The starting design was an antibody Fv modelled against an SMI1/KNR4 family protein from Myxococcota, possibly a single domain of it.

Target sequence: MTSDTIELVERVRRRLSASESQCQIAGPVAEAAISAAEEALGCTFPPSYRTFLRTFGGIAIPHHLGVVHDFVGVAAEPEGANIGSDQVRSVTDVVHRTLRARTERKLAEHLVVVGIGAEQQEWFCLDVSQPLSNGEYPVLLFDTRDNALDQQFYDDFGQMLEEVMGFVADSLDQPLD

Starting design: VH: QVQLQESGPGLVKPSETLSLTCTVSGFSVSGRSWHWVRQAPGKGLEWLGVIDDKLNPYYNTPFTSRLTISVDTSKNQFSLKLSSVTAADTAVYYCAREILLLIDHWGQGTLVTVSS VL: EIVLTQSPDFQSVTPKEKVTITCRASQSVGPVLHWYQQKPDQSPKLLIKHASYLVSGIPSRFSGSGSGTDFTLTINSLEAEDAATYYCQQYYSLPWTFGQGTKLEIK

Predicted structure:
Amino acid sequence: MTSDTIELVERVRRRLSASESQCQIAGPVAEAAISAAEEALGCTFPPSYRTFLRTFGGIAIPHHLGVVHDFVGVAAEPEGANIGSDQVRSVTDVVHRTLRARTERKLAEHLVVVGIGAEQQEWFCLDVSQPLSNGEYPVLLFDTRDNALDQQFYDDFGQMLEEVMGFVADSLDQPLD
Amino acid sequence: QVQLQESGPGLVKPSETLSLTCTVSGFSVSGRSWHWVRQAPGKGLEWLGVIDDKLNPYYNTPFTSRLTISVDTSKNQFSLKLSSVTAADTAVYYCAREILLLIDHWGQGTLVTVSS
Amino acid sequence: EIVLTQSPDFQSVTPKEKVTITCRASQSVGPVLHWYQQKPDQSPKLLIKHASYLVSGIPSRFSGSGSGTDFTLTINSLEAEDAATYYCQQYYSLPWTFGQGTKLEIK
């Protein structure tokens, strides 16, 4: 994940604040909490997702087109944090959501839920069984209606974040209708 | 891996109903939006309509009185019926899957000729 | 209904040339436009999504740009396999509409 992507996310947040819609950002996550989440899930997170956690922690976006996803991370603070809207809490539960899905939805143990589409119908999962040479993993789509794995949808988490946020930014660039 | 296959009669008489079925394999027909698009010989693509994941159909304006799109979840299929056809309805008909506002998979297409 | 007008309708091209295809919308559609490639006797194939994002597996010689009413598909170094018809498609509002197509042929 690049500094350009970080700037893109901040630009989106500023523009949504001006339009009465708000992008919720959970906040930076300490290394100890990232390592605890990795241990709980039995995997190593890819570099793009670790940078996302250290920078943002979790992002909830107001849903207004089918291409927009929330990004699920780890809570910045265990409790008492004044960032705790229900929307923020719903995007900082990567461990709980993934483990619960493994028991309740037969999600494979090599899948980690890092993105949530509109109405919870599509989940975007890191496939940690397919490491790339740069330490990244592909992102697969999981259909929550029939608990079925679809195909690879993104090349890695960093691409997912950049593409979704780029679309939101482009959509906010005041089109003439 | 998702695959779509159109099936139905290749020849339909004028004034009759064109009926096609798209068989979906590798994924459930439930939970996605499904499109029909056609292409007259030597012409461009024409969007006919969609049935969404809540089974609400939406049709292109010229077809609202003649077109029906439906889903059969038990057979993992969706279908198209176009009534009162004329020679102008001669085309290759494609079924297609939408995910996240992308048409990511197309059937191979089936030619339907309207001729007496 | 949103009308998409492509230019040119047809172009004869030499391998390794840079090719530019344009699409103009009758009203603003923001970045809400896709590009498709259709080779002879084949189904369309999604090429560029959301005006500017290359679909996974598509060669990097393809790129898209534009927002609002004016969109461009560029092939930086044309290869023989790129001979096809190219369509823009808006998904801003129903009914979804396609441009009339631009056919590329190799000289």

All structures and binding changes described here were predicted, not measured. Residues are numbered sequentially along each chain, not by an antibody scheme.

Heavy-chain Ile99, Leu100, Leu101 and Leu102, in the CDR-H3 loop, covered a hydrophobic patch formed by target Val67, Phe124, Leu141 and Phe153. Beside it, heavy-chain Arg32 and Arg97 made salt bridges to acidic target residues, including Asp150. The light chain lay against a target helix, with light-chain Pro31, Val32 and His50 on its Phe167, and light-chain Lys49 and Tyr53 at its Glu163. Each mutant was compared with the template, meaning the best design up to that point.

## Mutant 1: CDR-H3 and CDR-L2

Heavy-chain Ile99Leu+Ile103Leu with light-chain Ser52Ala came out ahead in the prediction and became the template. Like the isoleucine before it, heavy-chain Leu99 rested on target Leu141 and Phe153, while the other two positions made no lasting target contact. Light-chain Tyr53 gained target Gly166, and heavy-chain Asp53 lost its salt bridge to target Arg145. Leucine may have fitted the patch better, but no single mutation could be credited.

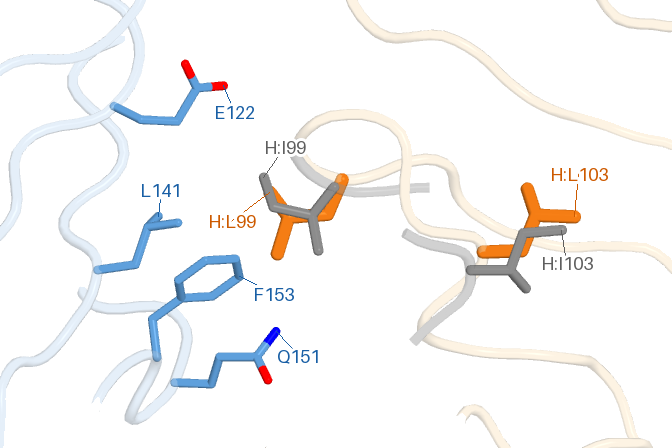
Heavy-chain Ile99Leu+Ile103Leu, with old side chains in gray, new ones in orange, and target Glu122, Leu141, Gln151 and Phe153 in blue. Throughout, dashed lines are the polar contacts of just the one model drawn; the description keeps to bonds found in a majority of the models.

## Mutant 2: CDR-L1

Light-chain Val32Met was predicted to strengthen binding and was carried forward. Methionine kept valine's contact with target Phe167 and also reached target Leu176, suggesting that a longer nonpolar side chain suited this surface. Elsewhere, heavy-chain Arg32 gained a salt bridge to target Glu122.

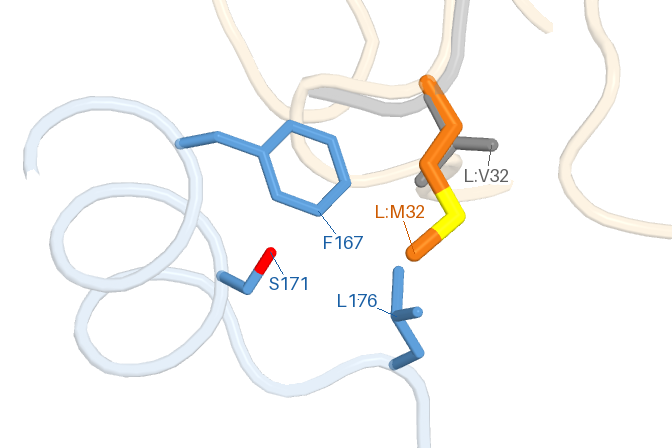
Light-chain Val32Met beside target Phe167, Ser171 and Leu176.

## Mutant 3: CDR-L2

Light-chain Tyr53Arg came out far behind in the prediction. Arginine lay against target Glu163 as tyrosine had, but formed no salt bridge with it despite the opposite charge. The flat ring probably offered the helix a better packing surface.

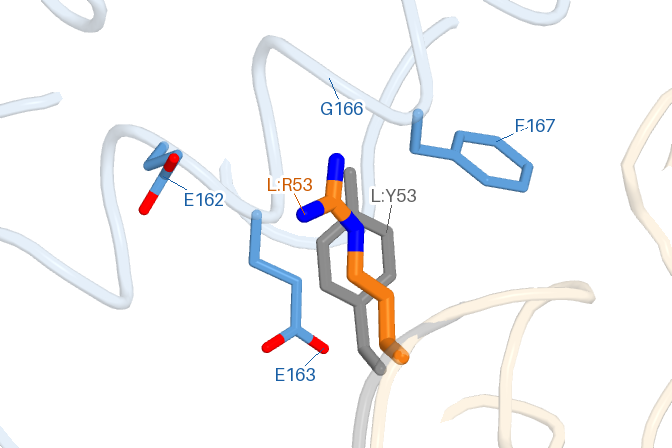
Light-chain Tyr53Arg beside target Glu162, Glu163, Gly166 and Phe167.

## Mutant 4: CDR-L2

Light-chain Tyr53Lys was predicted to weaken binding greatly. Lysine also touched target Glu163 without pairing with its charge. Light-chain Lys49 had bridged to that glutamate from the start, so another cation may have offered little in exchange for the ring.

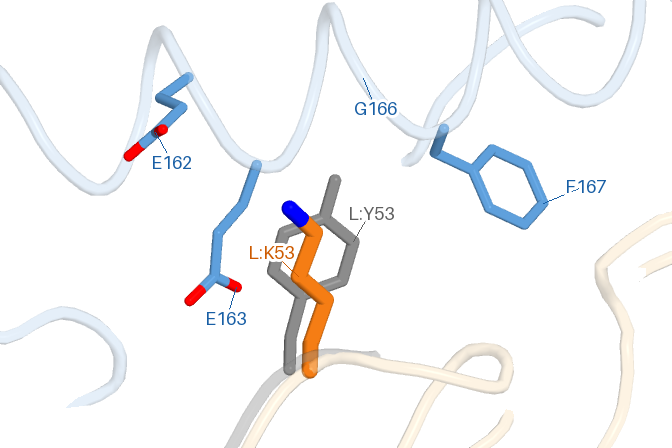
Light-chain Tyr53Lys near target Glu163 and Phe167.

## Mutant 5: CDR-H3, CDR-L1 and CDR-L2

Heavy-chain Leu99Pro with light-chain Val29Leu+Tyr53Gln fell far behind in the prediction. The mutant could not be placed reliably, so its contacts were unknown. In the template, the leucine had covered target Leu141 and Phe153, the valine had grazed target Leu176, and the tyrosine had met target Glu163. Proline may have distorted CDR-H3, but its effect was not isolated.

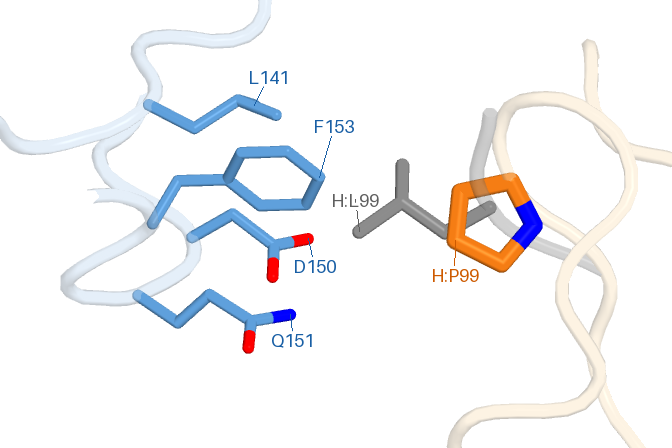
Heavy-chain Leu99Pro, overlaid on the template's pose, with target Leu141 and Phe153.

## Mutant 6: CDR-H1

With heavy-chain Gly31Asp, binding was predicted to weaken sharply. Glycine had hydrogen-bonded through its backbone to target Arg145, whereas the mutant had no dependable placement. Aspartate might have strained the loop or been repelled by target Asp146.

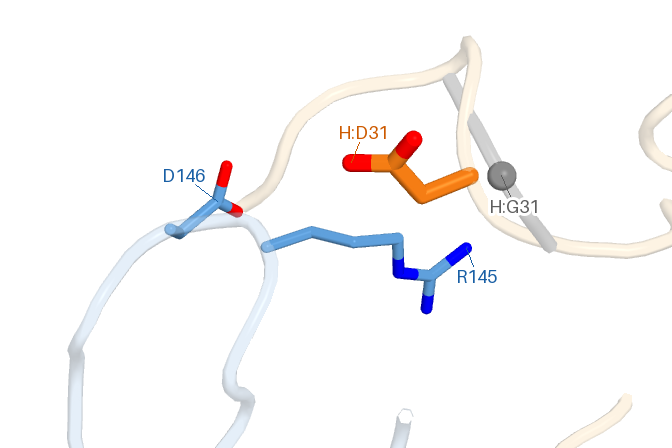
Heavy-chain Gly31Asp, overlaid on the template's pose, with target Arg145 and Asp146.

## Mutant 7: CDR-L2

On its own, light-chain Tyr53Gln finished far behind in the prediction. Glutamine stayed against target Glu163 and added a hydrogen bond to its backbone, while heavy-chain Phe27 lost target Asp143. The new polar bond apparently could not make up for the aromatic ring.

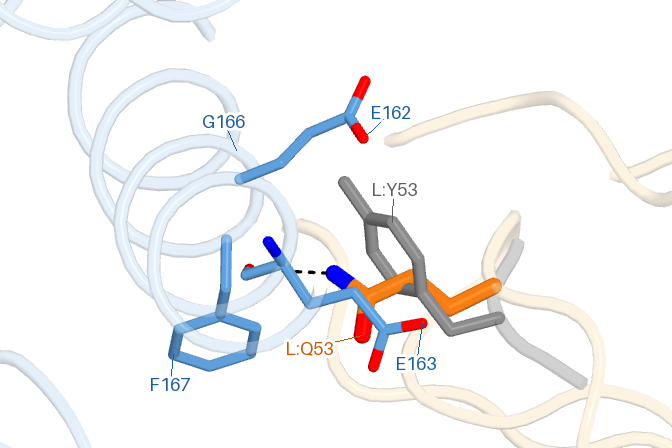
Light-chain Tyr53Gln beside target Glu163, Gly166 and Phe167.

## Mutant 8: CDR-H3 and CDR-L2

Heavy-chain Leu99Ile with light-chain His50Tyr+Ser56Lys was predicted to weaken binding greatly. The isoleucine held target Leu141 but lost Phe153, and the tyrosine kept histidine's contact with target Phe167. The lysine traded serine's hydrogen bond to target Asp155 for packing against target Gln152. Either loss could have mattered.

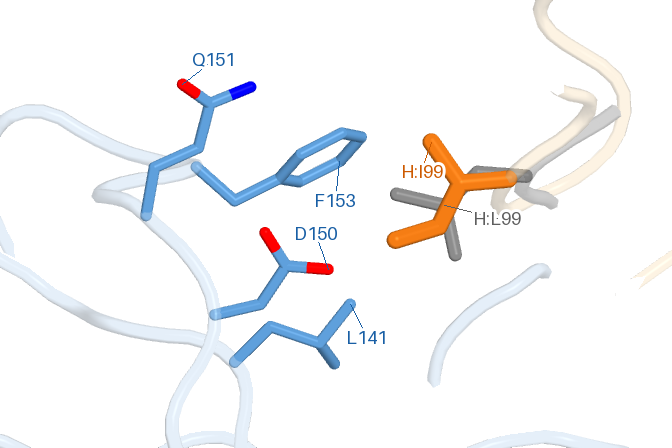
Heavy-chain Leu99Ile near target Leu141 and Phe153.

## Mutant 9: CDR-H3

Heavy-chain Leu101Lys came out ahead in the prediction and joined the template. By this stage the leucine had no stable target contact. Lysine settled against target Val67, as did light-chain His50, although light-chain Met32 lost target Leu176. No salt bridge appeared, so the benefit may have come from lysine's long hydrocarbon stem or a general attraction to this acidic target.

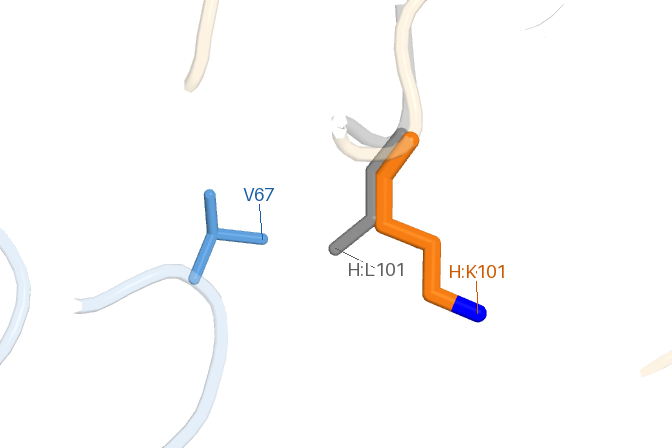
Heavy-chain Leu101Lys beside target Val67.

## Mutant 10: CDR-L1

Light-chain Met32Trp left predicted binding about unchanged and was not kept. Tryptophan retained target Phe167, added Asp170, Ser171 and Leu176, and hydrogen-bonded to the backbone of target Gln174. However, light-chain Pro31 lost target Phe167 and Ser171, and light-chain His50 lost target Val67. The bulky ring seemed to gain contacts at its neighbours' expense.

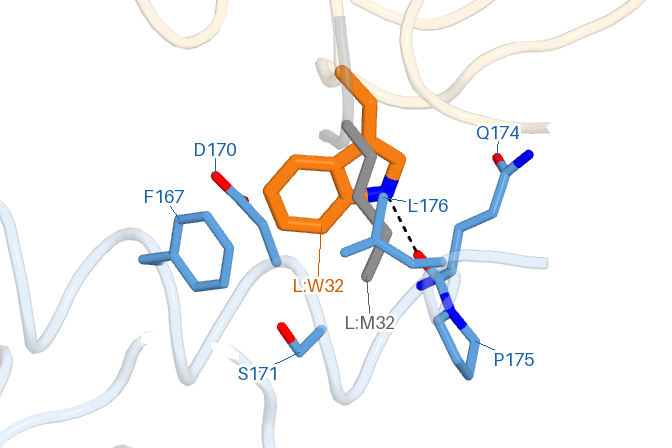
Light-chain Met32Trp among target Phe167, Asp170, Ser171, Gln174 and Leu176.

## Mutant 11: CDR-L2

Light-chain Tyr53Lys, repeated on the newer template, landed far behind in the prediction. Tyrosine had covered target Glu163 and Gly166, and lysine kept only the glutamate. Glycine leaves a helix backbone exposed, which plausibly favored a flat ring lying across it.

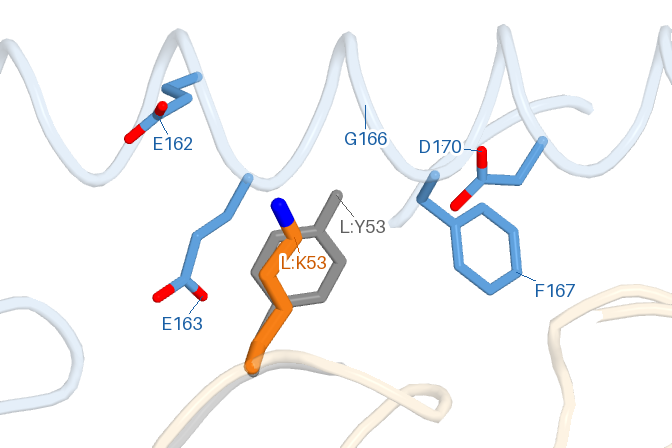
Light-chain Tyr53Lys beside target Glu163, Gly166 and Asp170.

## Mutant 12: CDR-L1

Light-chain Met32Leu came out about level in the prediction, so methionine stayed. Leucine preserved the contact with target Phe167 and added Leu176. The position appeared to accept several nonpolar side chains larger than valine, and reaching target Leu176 did not by itself ensure a gain.

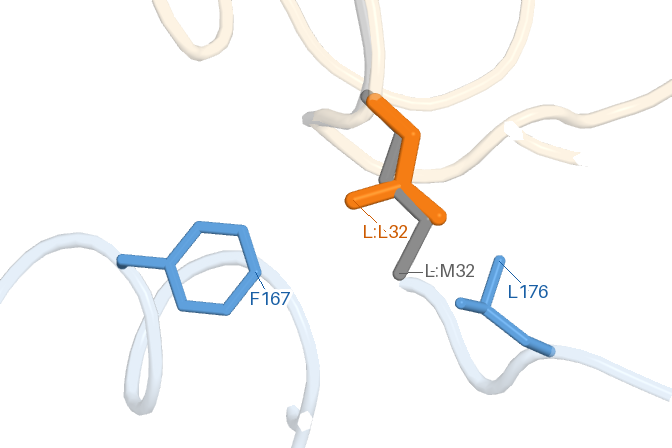
Light-chain Met32Leu with target Phe167 and Leu176.

## Mutant 13: CDR-H3

Heavy-chain Leu102Val was predicted to weaken binding. Leucine had pressed against target Phe153, whereas valine, one carbon shorter, made no persistent contact. Reach seemed to matter here, and new salt bridges elsewhere, to target Arg145 and Asp150, did not compensate.

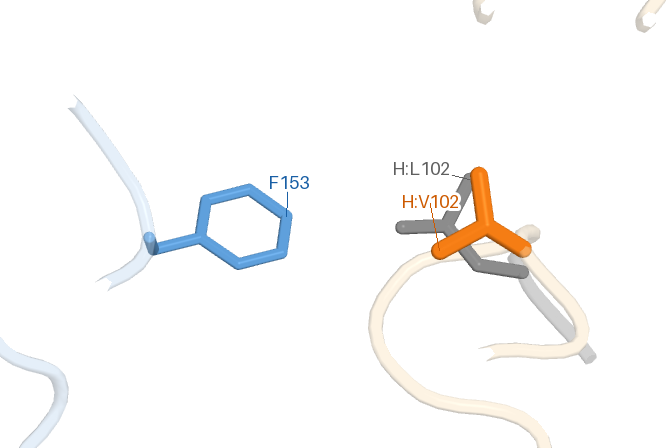
Heavy-chain Leu102Val beside target Phe153.

## Mutant 14: CDR-H3, CDR-L1 and CDR-L2

Heavy-chain Leu102Phe with light-chain Pro31Tyr+Tyr53His ended far behind in the prediction. The leucine had contacted target Phe153, the proline target Phe167, Asp170 and Ser171, and the tyrosine target Glu163 and Gly166. No trustworthy arrangement emerged for the mutant, so contacts could not show which mutation was responsible.

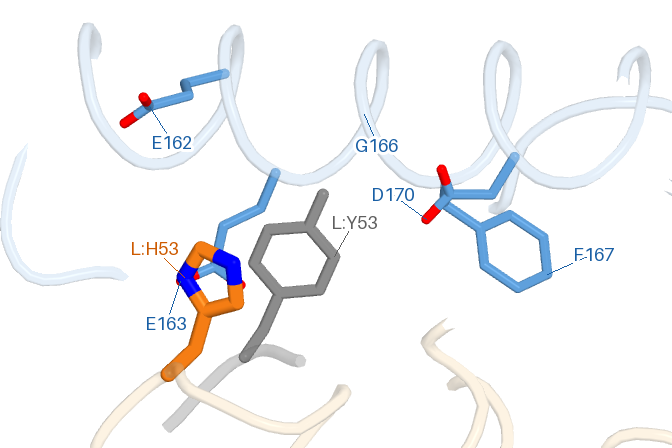
Light-chain Tyr53His near target Glu163, Gly166 and Phe167.

## Mutant 15: CDR-H3, CDR-L2 and CDR-L3

Together, heavy-chain Leu99Thr and light-chain Tyr53Phe+Tyr91Val were predicted to weaken binding. The threonine kept target Phe153 but lost Leu141, and the valine gave up a marginal contact with target Phe167. The phenylalanine preserved packing against target Glu163 and Gly166 and added Phe167. Poorer coverage of the hydrophobic patch was a plausible cause, though the mutations were not tested separately.

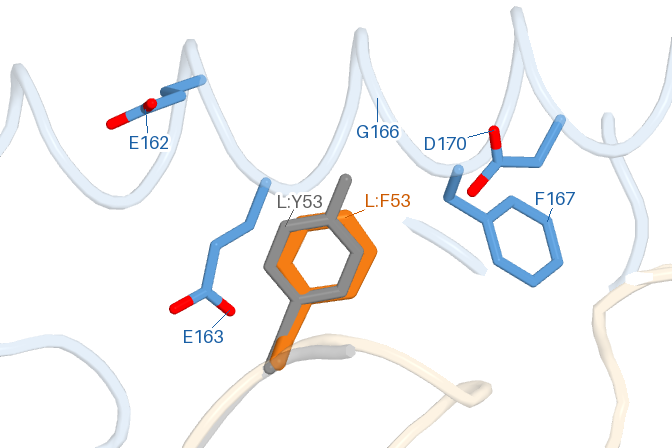
Light-chain Tyr53Phe beside target Glu163, Gly166 and Phe167.

## Mutant 16: CDR-H3

Heavy-chain Arg97Gly dropped far behind in the prediction. The salt bridge to target Asp150 vanished, heavy-chain Lys101 lost target Val67, and heavy-chain Asp104 lost its hydrogen bond to target Gln151. Arginine probably both supplied a well-placed charge and steadied the loop.

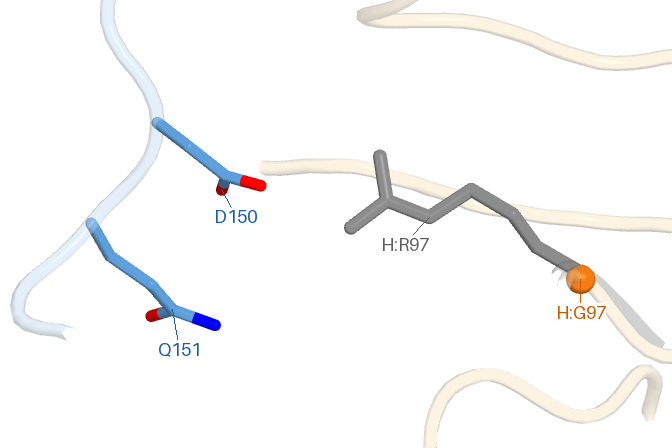
Heavy-chain Arg97Gly with target Asp150 and Gln151.

## Mutant 17: CDR-L2

Light-chain Leu54Thr made little difference to predicted binding and was not retained. Both side chains only brushed target Gln159, consistent with a peripheral position.

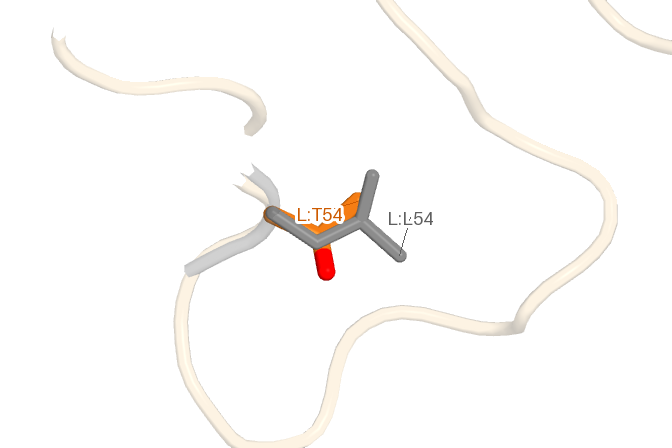
Light-chain Leu54Thr, with no target residue close enough to be drawn.

## The final design

Mutant 9 was the best overall and came out far ahead of the starting design in the prediction. It carried heavy-chain Ile99Leu+Leu101Lys+Ile103Leu and light-chain Val32Met+Ser52Ala, and its interface was modelled with confidence.

Final design: VH: QVQLQESGPGLVKPSETLSLTCTVSGFSVSGRSWHWVRQAPGKGLEWLGVIDDKLNPYYNTPFTSRLTISVDTSKNQFSLKLSSVTAADTAVYYCARELLKLLDHWGQGTLVTVSS VL: EIVLTQSPDFQSVTPKEKVTITCRASQSVGPMLHWYQQKPDQSPKLLIKHAAYLVSGIPSRFSGSGSGTDFTLTINSLEAEDAATYYCQQYYSLPWTFGQGTKLEIK

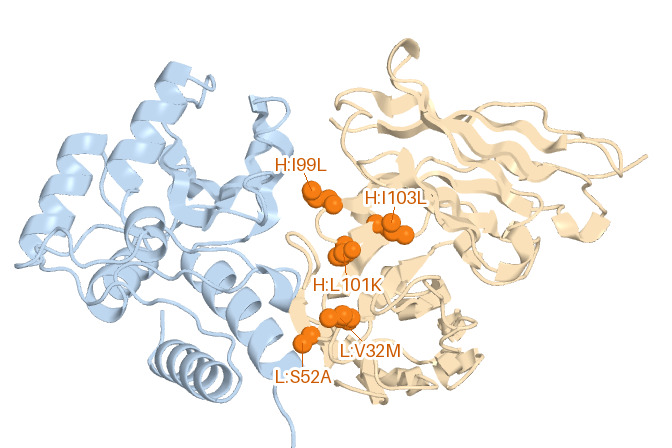
The final complex, with the target pale blue, the binder pale orange and side chains that differ from the start as orange spheres.

The predictions favored a hydrophobic centre, with leucines at heavy-chain 99, 100 and 102 around target Phe153 and lysine at heavy-chain 101 against target Val67. Alongside it, they favored keeping heavy-chain Arg97 paired with target Asp150, and heavy-chain Gly31 next to target Arg145. On the target helix, they preferred tyrosine at light-chain 53, over Glu163 and Gly166, and a sizeable nonpolar residue at light-chain 32, against Phe167, where methionine, leucine and tryptophan fared alike.

The changes to avoid, by these predictions, were shortening heavy-chain Leu102, removing heavy-chain Arg97, placing aspartate at heavy-chain 31, and replacing light-chain Tyr53 with a flexible charged or polar side chain. Even on this acidic target, added positive charge was no substitute for a well-seated ring.